User: How can a nanobody grip a site made of a strand, a neighboring helix and a few loops, where exposed backbone groups need hydrogen-bond partners and greasy patches lie among charged side chains? The target is thioredoxin from Sporolactobacillus.

Target sequence: MKAIESVEEFQKVISGPKTVIIKFETTWCPDCKRLNMYVDDIVKDFKFEWFSADRDKFPDLGKDYQVLGIPSLLAFKNGKKTAHLRADDQSPEEIRDYLKTIDA

Starting nanobody: QVQLVESGGSLVQPGGSLRLSCAASGRTSSVFIMGWFRQAPGKEREFVAAIHTYKGSTNYADSAKGRFTLSRDNTKNTVYLQMNSLKPDDTAVYYCAASLDYNIGTTEEEYDYWGQGTQVTVSS

Predicted starting complex, target first:
């Protein structure tokens, strides 16, 4: 999963016509580490574009999109947030249920 | 991109019943939560009830439990708040709210779209 390296890159990747999933996380977060143990299997099963964003590196992005907990999985299409999941206390099956509701 | 329209607010006597409805239109596919808040004169807007549009699970504020029932019609775009045993303390403007957040929230900040409000007055 590619990490976002700048705010400019973030704006570019969310602006496209296809749904992009942004995983907001931090390097120190235990719940983020837990998700990362199985997230690759989830990514493989869903045909979205996937990126990660470090909330500590990009605090204004976290604020602007109301990322109140980590990890969070936000969907974007045409430059707009279209869905939001706080994933810190979600099972792999619950995360898959969320993703099934999102248009590609 | 989502519009919410409330209806059904009215003047009713104490002990009476009233049914509010909220119709959602626009890009509703990622509206995961629909619910109701209310604001009484001189008070802050408070959570009443919400339903998950995919899971069907509900959450009720303590003030609503046992008297109010939130339901959703089979078309998925309209929710109803059945209010029974109404008291003067239930007098408020009732607001429909909707969220792109898959988790049910009970705070205003967790809701992305709001209706114009419908007045409910409980008076003898």
């Amino acid at each position: 999963m590619k990490a976002i390296e700048s705010v400019e890159e973030f704006q570019k990747v969310i602006s496209g016509p296809k749904t992009v999933i942004i995983k907001f996380e931090t390097t120190w977060c235990p719940d983020c580490k837990r998700l990362n143990m199985y997230v690759d299997d989830i990514v493989k099963d869903f045909k979205f574009e996937w990126f990660s964003a470090d909330r500590d590196k990009f605090p204004d992005l976290g604020k602007d999109y109301q990322v109140l907990g980590i990890p969070s999985l936000l969907a974007f299409k045409n430059g707009k947030k279209t869905a939001h999941l706080r994933a810190d206390d979600q099972s792999p099956e619950e995360i898959r249920d969320y993703l099934k509701t999102i248009d590609a | 991109q989502v519009q919410l329209v409330e209806s059904g607010g009215s003047l009713v006597q104490p002990g009476g019943s009233l049914r509010l409805s909220c119709a959602a239109s626009g890009r509703t596919s990622s509206v995961f939560i629909m619910g109701w808040f209310r604001q009484a004169p001189g008070k802050e807007r408070e959570f009443v009830a919400a339903i998950h549009t995919y899971k069907g699970s509900t959450n009720y504020a303590d003030s609503a439990k046992g008297r109010f029932t939130l339901s959703r019609d089979n078309t998925k775009n309209t929710v109803y708040l059945q209010m029974n045993s109404l008291k003067p303390d239930d007098t408020a403007v009732y607001y429909c709210a909707a969220s792109l957040d898959y988790n049910i929230g009970t705070t205003e900040e967790e809701y992305d779209y709001w209706g114009q409000g419908t007045q409910v007055t409980v008076s003898s």

Model: The starting design pairs the backbone of CDR3 residues L100 and Y102 with the target's strand at H84, while F32 and Y54, from CDR1 and CDR2, meet the target's helix around T101. Numbering runs sequentially along each chain, with no antibody scheme. All structures and outcomes here are computed predictions, untested by experiment.

User: Does Y102N in CDR3 impair binding?

Model: Yes, predicted binding is severely impaired. Besides its backbone bond, Y102 rests against target L85 and Y98, linking strand and helix. Small, polar asparagine probably cannot cover that hydrophobic patch, and the variant has no reliable pose.

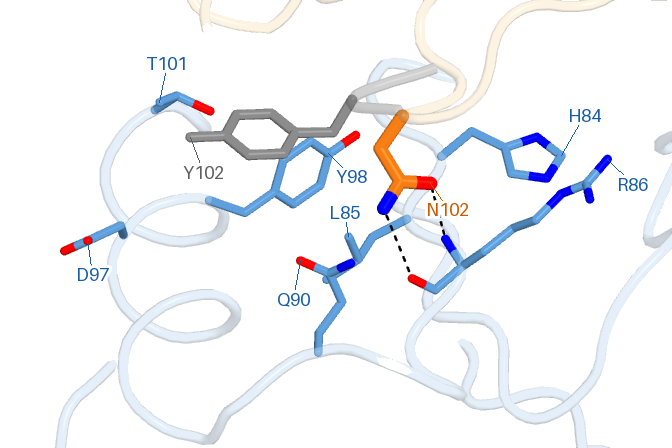
Y102N near target H84, L85 and Y98, with the old side chain gray, the new one orange and target residues blue. Each close-up shows one of several predicted models, with close polar atoms joined by dashes; the discussion ignores those that don't recur across predictions.

User: What is the expected affinity change for Y102M?

Model: A large decrease, again with no dependable pose. Methionine is hydrophobic but flexible and lacks a flat ring, so greasiness alone seems insufficient against target L85 and Y98.

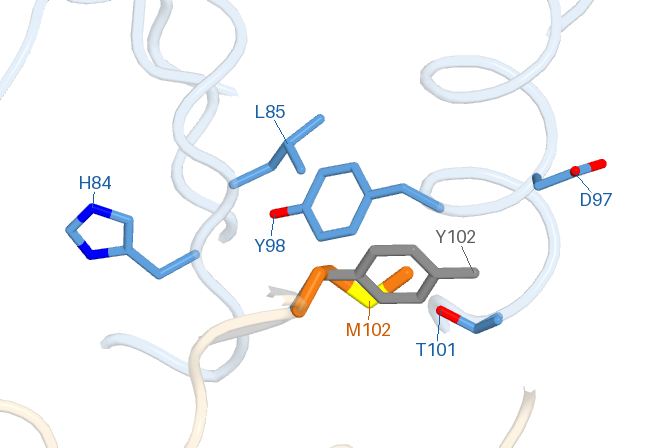
Y102M laid onto the earlier design's pose, near target L85 and Y98.

User: Might a variant with L100I and E109R, both in CDR3, bind more poorly?

Model: No, it is predicted to bind better and becomes the best design so far. I100 keeps leucine's contacts with target K81, T82 and H84 and adds A83. E109 only grazes target Q66, and R109 finds no steady partner. Beta-branched isoleucine may suit strand pairing, but neither mutation is tested alone.

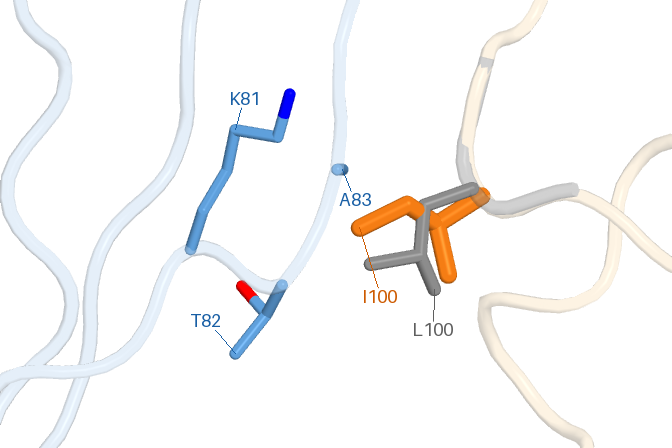
L100I beside target K81, T82 and A83.

User: Does Y54I in CDR2 make that design stick better?

Model: No, modelled binding is worse. Y54 leans on target T101, whereas the shorter isoleucine makes no lasting contact. Binder S30 also loses its hydrogen bond to the target's T82 backbone, and F32 leaves target A83, suggesting that the tyrosine helps seat CDR1.

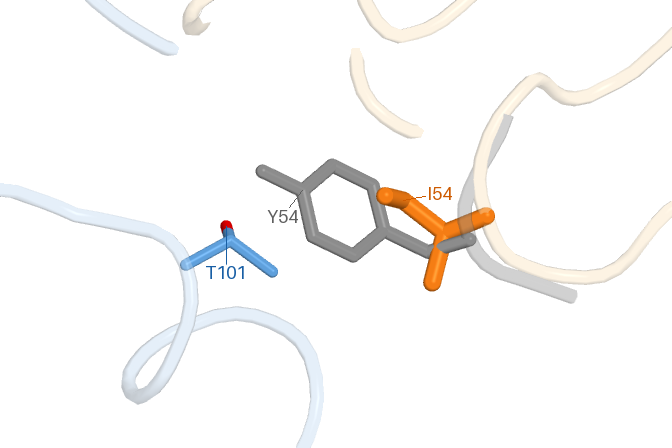
Y54I beside target T101.

User: Would H52N in CDR2 with E110D in CDR3 be a stronger or a weaker candidate?

Model: Much weaker, by prediction, with no trustworthy pose. H52 has no steady target contact and E110 only brushes target R86, so the contacts don't explain the size of the loss or which mutation causes it.

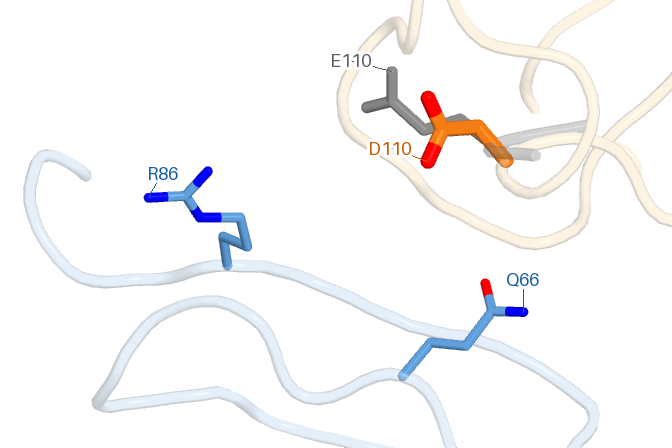
E110D near target Q66 and R86.

User: Does F32L in CDR1 impair binding?

Model: Yes, the prediction is weaker binding. F32 spans target A83, Y98 and T101, while leucine hardly reaches T101. The hydrogen bonds from binder S30 and I100 to the target's strand also disappear, so a shorter side chain here may loosen the surrounding interface.

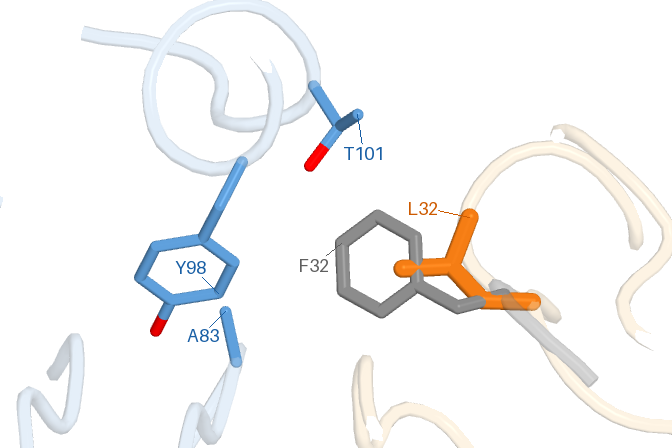
F32L among target A83, Y98 and T101.

User: How is Y102V expected to change affinity?

Model: Predicted affinity drops sharply, and no convincing pose remains. Valine favors strands and retains the backbone groups that could pair with target H84, but it is probably too short to replace the ring against target L85 and Y98.

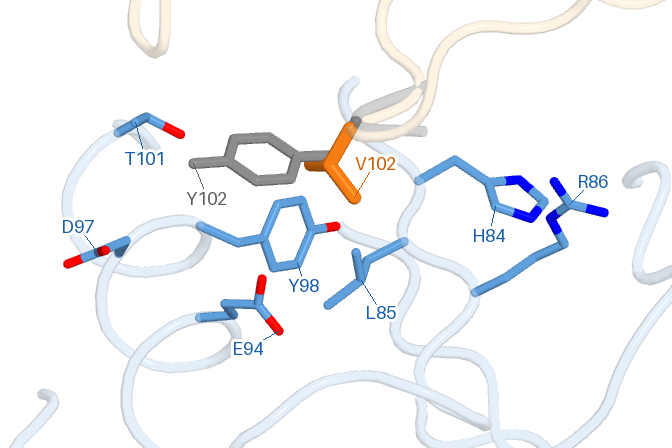
Y102V laid onto the earlier design's pose, near target H84, L85 and Y98.

User: Might K55P in CDR2 bind more poorly?

Model: Yes, far poorer binding is expected, with no settled pose. K55 has no steady target contact, so lost contacts don't explain this. Proline restricts the backbone and may distort the loop carrying Y54.

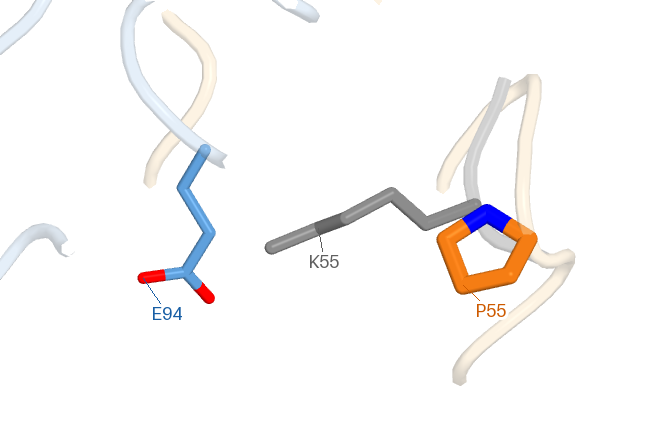
K55P laid onto the earlier design's pose, with target E94.

User: Do S30A, F32W and Y54P together help the binder stick?

Model: No, computed binding is much worse, and the pose is uncertain. Alanine removes the hydroxyl that bonds to the target's T82 backbone, tryptophan may crowd target A83 and Y98, and proline removes the ring beside target T101. Any of these could be responsible.

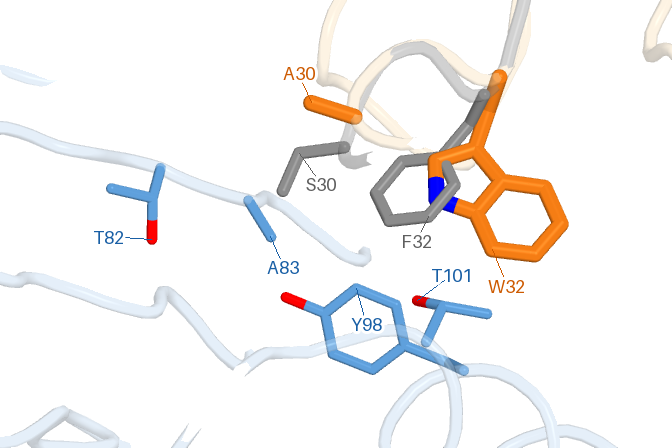
F32W and S30A near target T82, A83, Y98 and T101.

User: Is S29H in CDR1 with N103V in CDR3 a stronger or a weaker candidate?

Model: Weaker, the predictions suggest. S29 skims target T101 and D103, and histidine gains a hydrogen bond to D103. However, N103 lies against target R86 and hydrogen-bonds to its backbone, while valine only grazes target L85, R86 and Q90. Binder S30 loses its bond too. The losses seem to outweigh the gain, though the mutations' effects can't be separated.

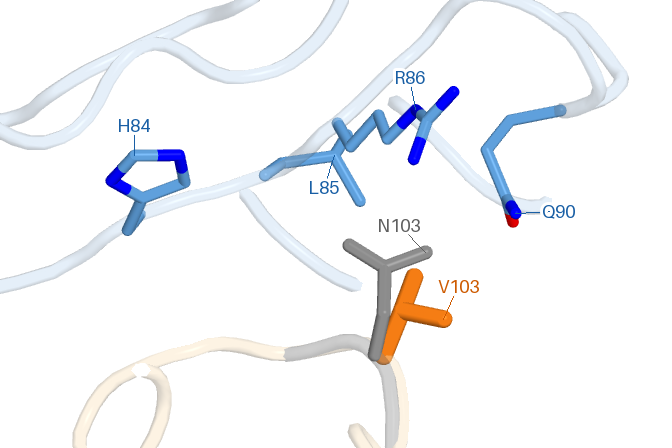
N103V near target L85, R86 and Q90.

User: Does N103D impair binding?

Model: Yes, heavily in the prediction, leaving no reliable pose. Aspartate might look attractive beside target R86, but asparagine's bond is to that residue's backbone. The amide can donate a hydrogen bond and a carboxylate cannot, which may be the decisive difference.

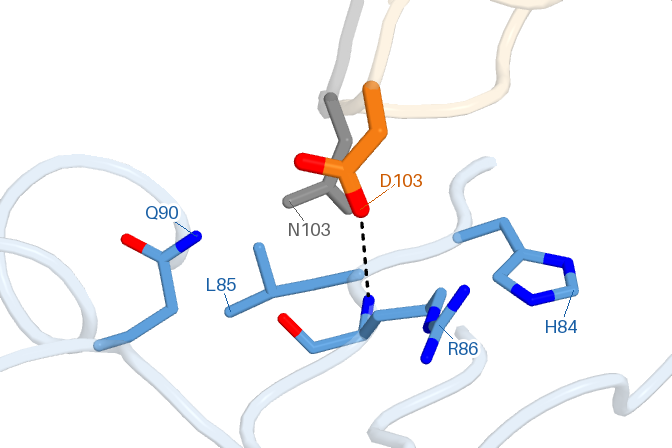
N103D near target H84, L85, R86 and Q90.

User: What affinity change is expected from I100Y with Y102L?

Model: A large decrease, without a credible pose. Both positions pair with target H84. Tyrosine may be too bulky where I100 fits along target K81, T82 and A83, and leucine removes the ring from target L85 and Y98. This variant can't apportion the loss.

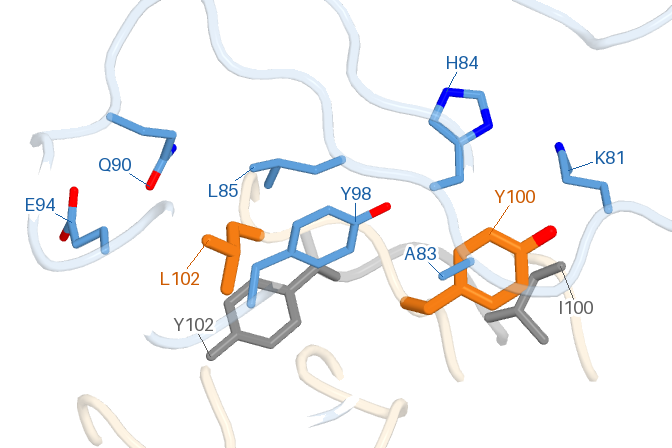
Y102L and I100Y near target K81, A83, H84, L85 and Y98.

User: Might F32Y bind more poorly?

Model: No, predicted binding improves, making this the best design so far. Tyrosine preserves phenylalanine's contacts with target A83, Y98 and T101 and adds a hydrogen bond to T101. The site appears to reward a side chain with both reach and a polar tip.

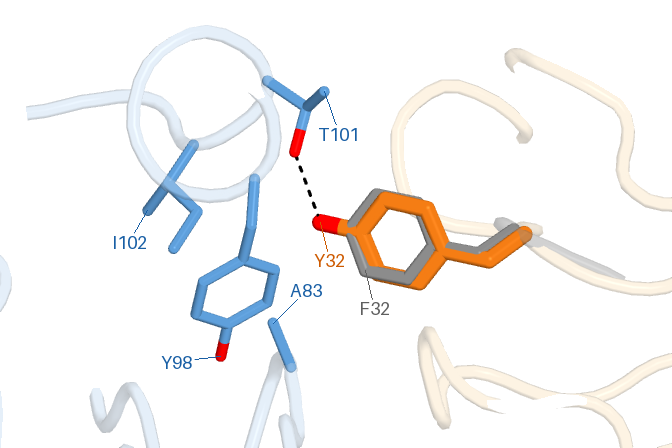
F32Y among target A83, Y98, T101 and I102.

User: Does Y102L on its own make this design stick better?

Model: No, modelled binding is far worse, with no dependable pose. Even with I100 retained, leucine apparently cannot stand in for tyrosine against target L85 and Y98, which points again to the ring's size and shape.

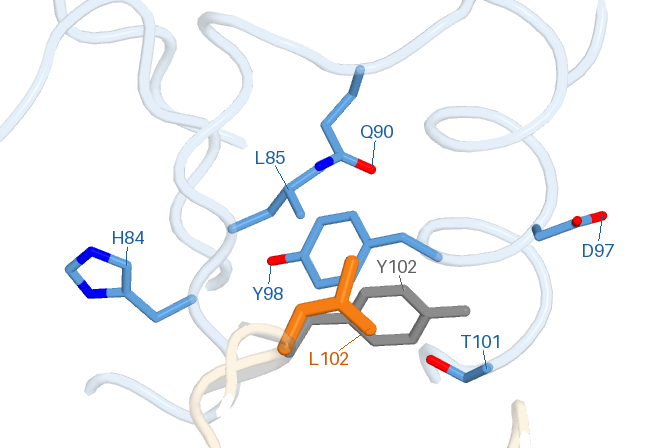
Y102L laid onto the earlier design's pose, near target L85 and Y98.

User: Would D101Y in CDR3 be a stronger or a weaker candidate?

Model: Stronger, by prediction, and it is carried forward. Both residues lie against target H84, so no new partner explains the gain. A ring may cover the histidine better, or removing a charge may make the position easier to bury.

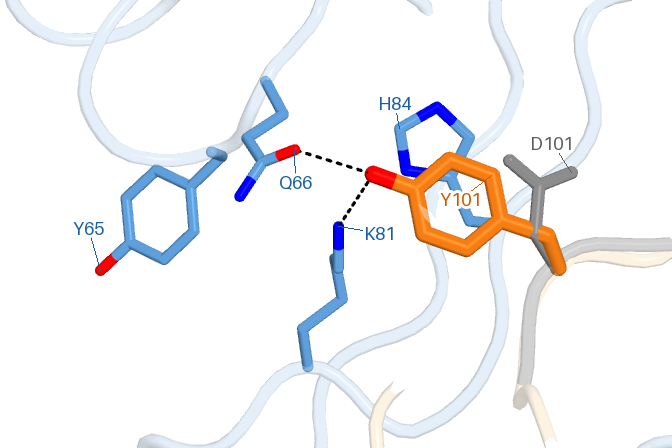
D101Y near target Y65, Q66, K81 and H84.

User: Does combining I100L, Y101T and Y102L impair binding?

Model: Yes, predicted binding is greatly impaired, and the binder docks differently. Positions 100 and 102 give up their pairing with target H84. L100 instead bonds through its backbone to target R86, and binder T101 leaves H84 and scarcely touches target L68. L102 moves against target W28, R55, L68, G69 and I70, pairing with L68's backbone. These new contacts seem a poor substitute for the original arrangement.

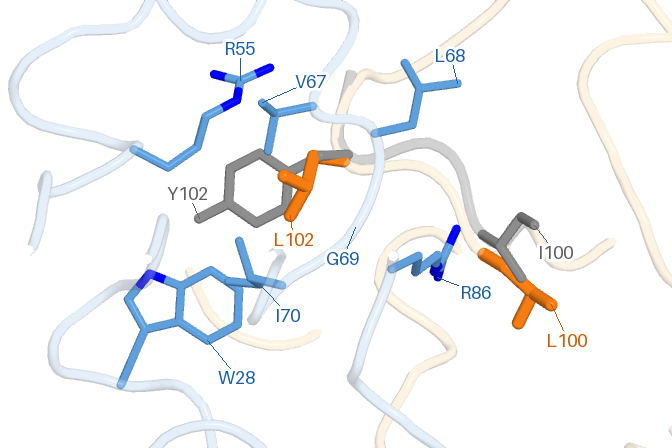
Y102L and I100L, with the old binder laid onto the new pose, near target W28, R55, L68, I70 and R86.

User: What is the expected affinity change for S30L, Y32R and R109Y together?

Model: An increase, giving a new best design so far. S30 by now only brushes target T82, whereas leucine rests against it. R32 keeps tyrosine's contact with target A83 and hydrogen bond to T101, and adds bonds to the backbones of T82 and T101, plausibly because arginine is long and has several donors. R109 now touches target L68, and Y109 covers both that and Q66. Binder Y102 also gains contact with target T101. No single mutation can take the credit.

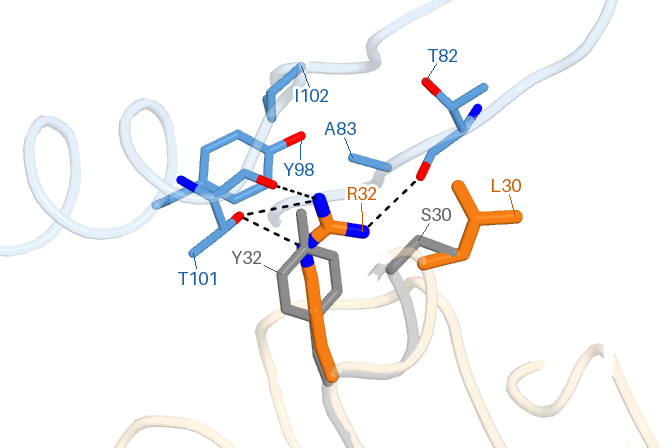
Y32R and S30L near target T82, A83, Y98 and T101.

User: Might Y54L with Y102V bind more poorly?

Model: Yes, much poorer binding is expected, and no clear pose emerges. Y54's ring is taken from target T101, and Y102's from target L85, D97, Y98 and T101. Y102V alone does similar damage in an earlier design, so Y54L's share is unknown.

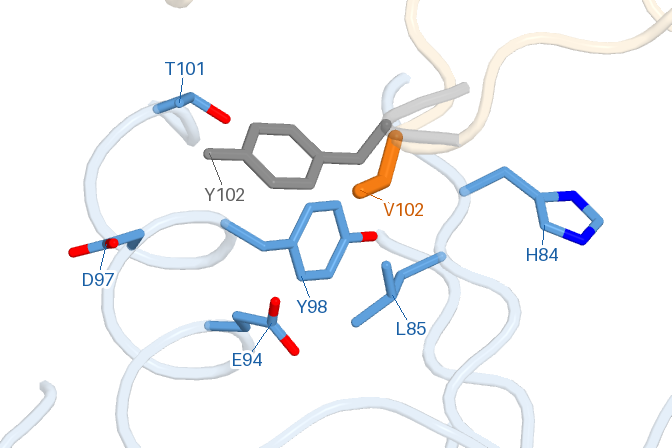
Y102V laid onto the earlier design's pose, near target L85, D97, Y98 and T101.

User: Does E110D by itself make the binder stick better?

Model: No, computed binding is worse. In this design E110 forms a salt bridge with target R86, while aspartate holds no steady contact. It has the same charge but is one carbon shorter, so it probably falls out of reach.

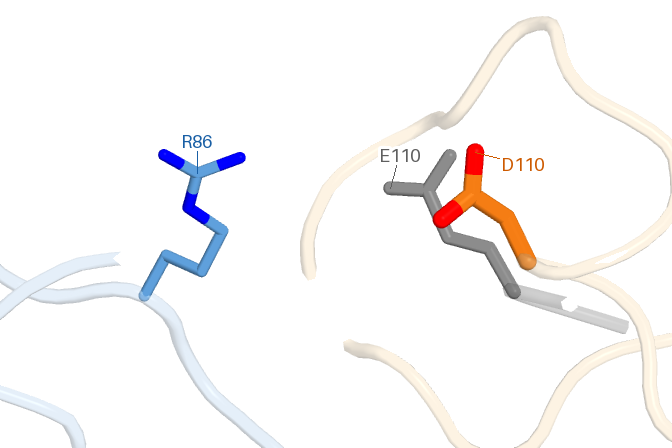
E110D beside target R86.

User: Which design is best overall, and what does this target want from a binder?

Model: The best carries S30L, F32R, L100I, D101Y and E109Y relative to the start. It is predicted to bind far better, with a confidently modelled interface.

Final nanobody: QVQLVESGGSLVQPGGSLRLSCAASGRTSLVRIMGWFRQAPGKEREFVAAIHTYKGSTNYADSAKGRFTLSRDNTKNTVYLQMNSLKPDDTAVYYCAASIYYNIGTTEYEYDYWGQGTQVTVSS

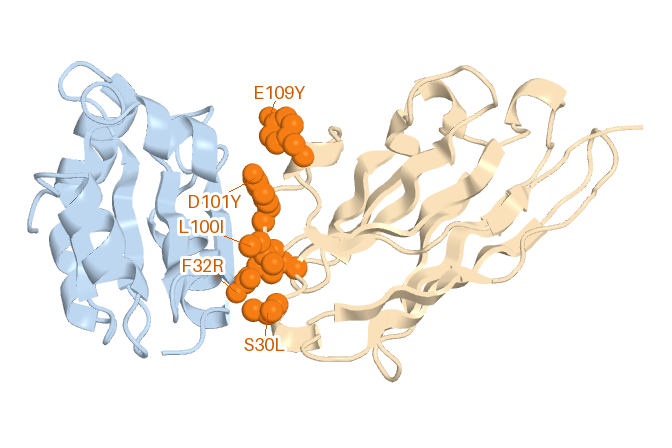
The whole final complex, with the target pale blue, the binder pale orange and side chains that differ from the start as orange spheres.

The predictions favor a CDR3 that pairs with the target's strand at H84 through binder positions 100 and 102. Tyrosine at 102, reaching across to the helix, is the clearest preference. Around it they favor a branched aliphatic residue at 100, tyrosine at 101 against target H84, asparagine at 103 for the backbone of target R86, and glutamate at 110 for that arginine's charge.

Between the target's strand and helix, they favor a long hydrogen-bond donor at binder position 32, either tyrosine or arginine, with Y54 resting on target T101. Arginine at 32, leucine at 30 and tyrosine at 109 are supported only as a set.

The predictions argue against asparagine or the tested aliphatic and methionine replacements at binder position 102, leucine at 32, isoleucine at 54, proline at 55, and aspartate at 103 or 110.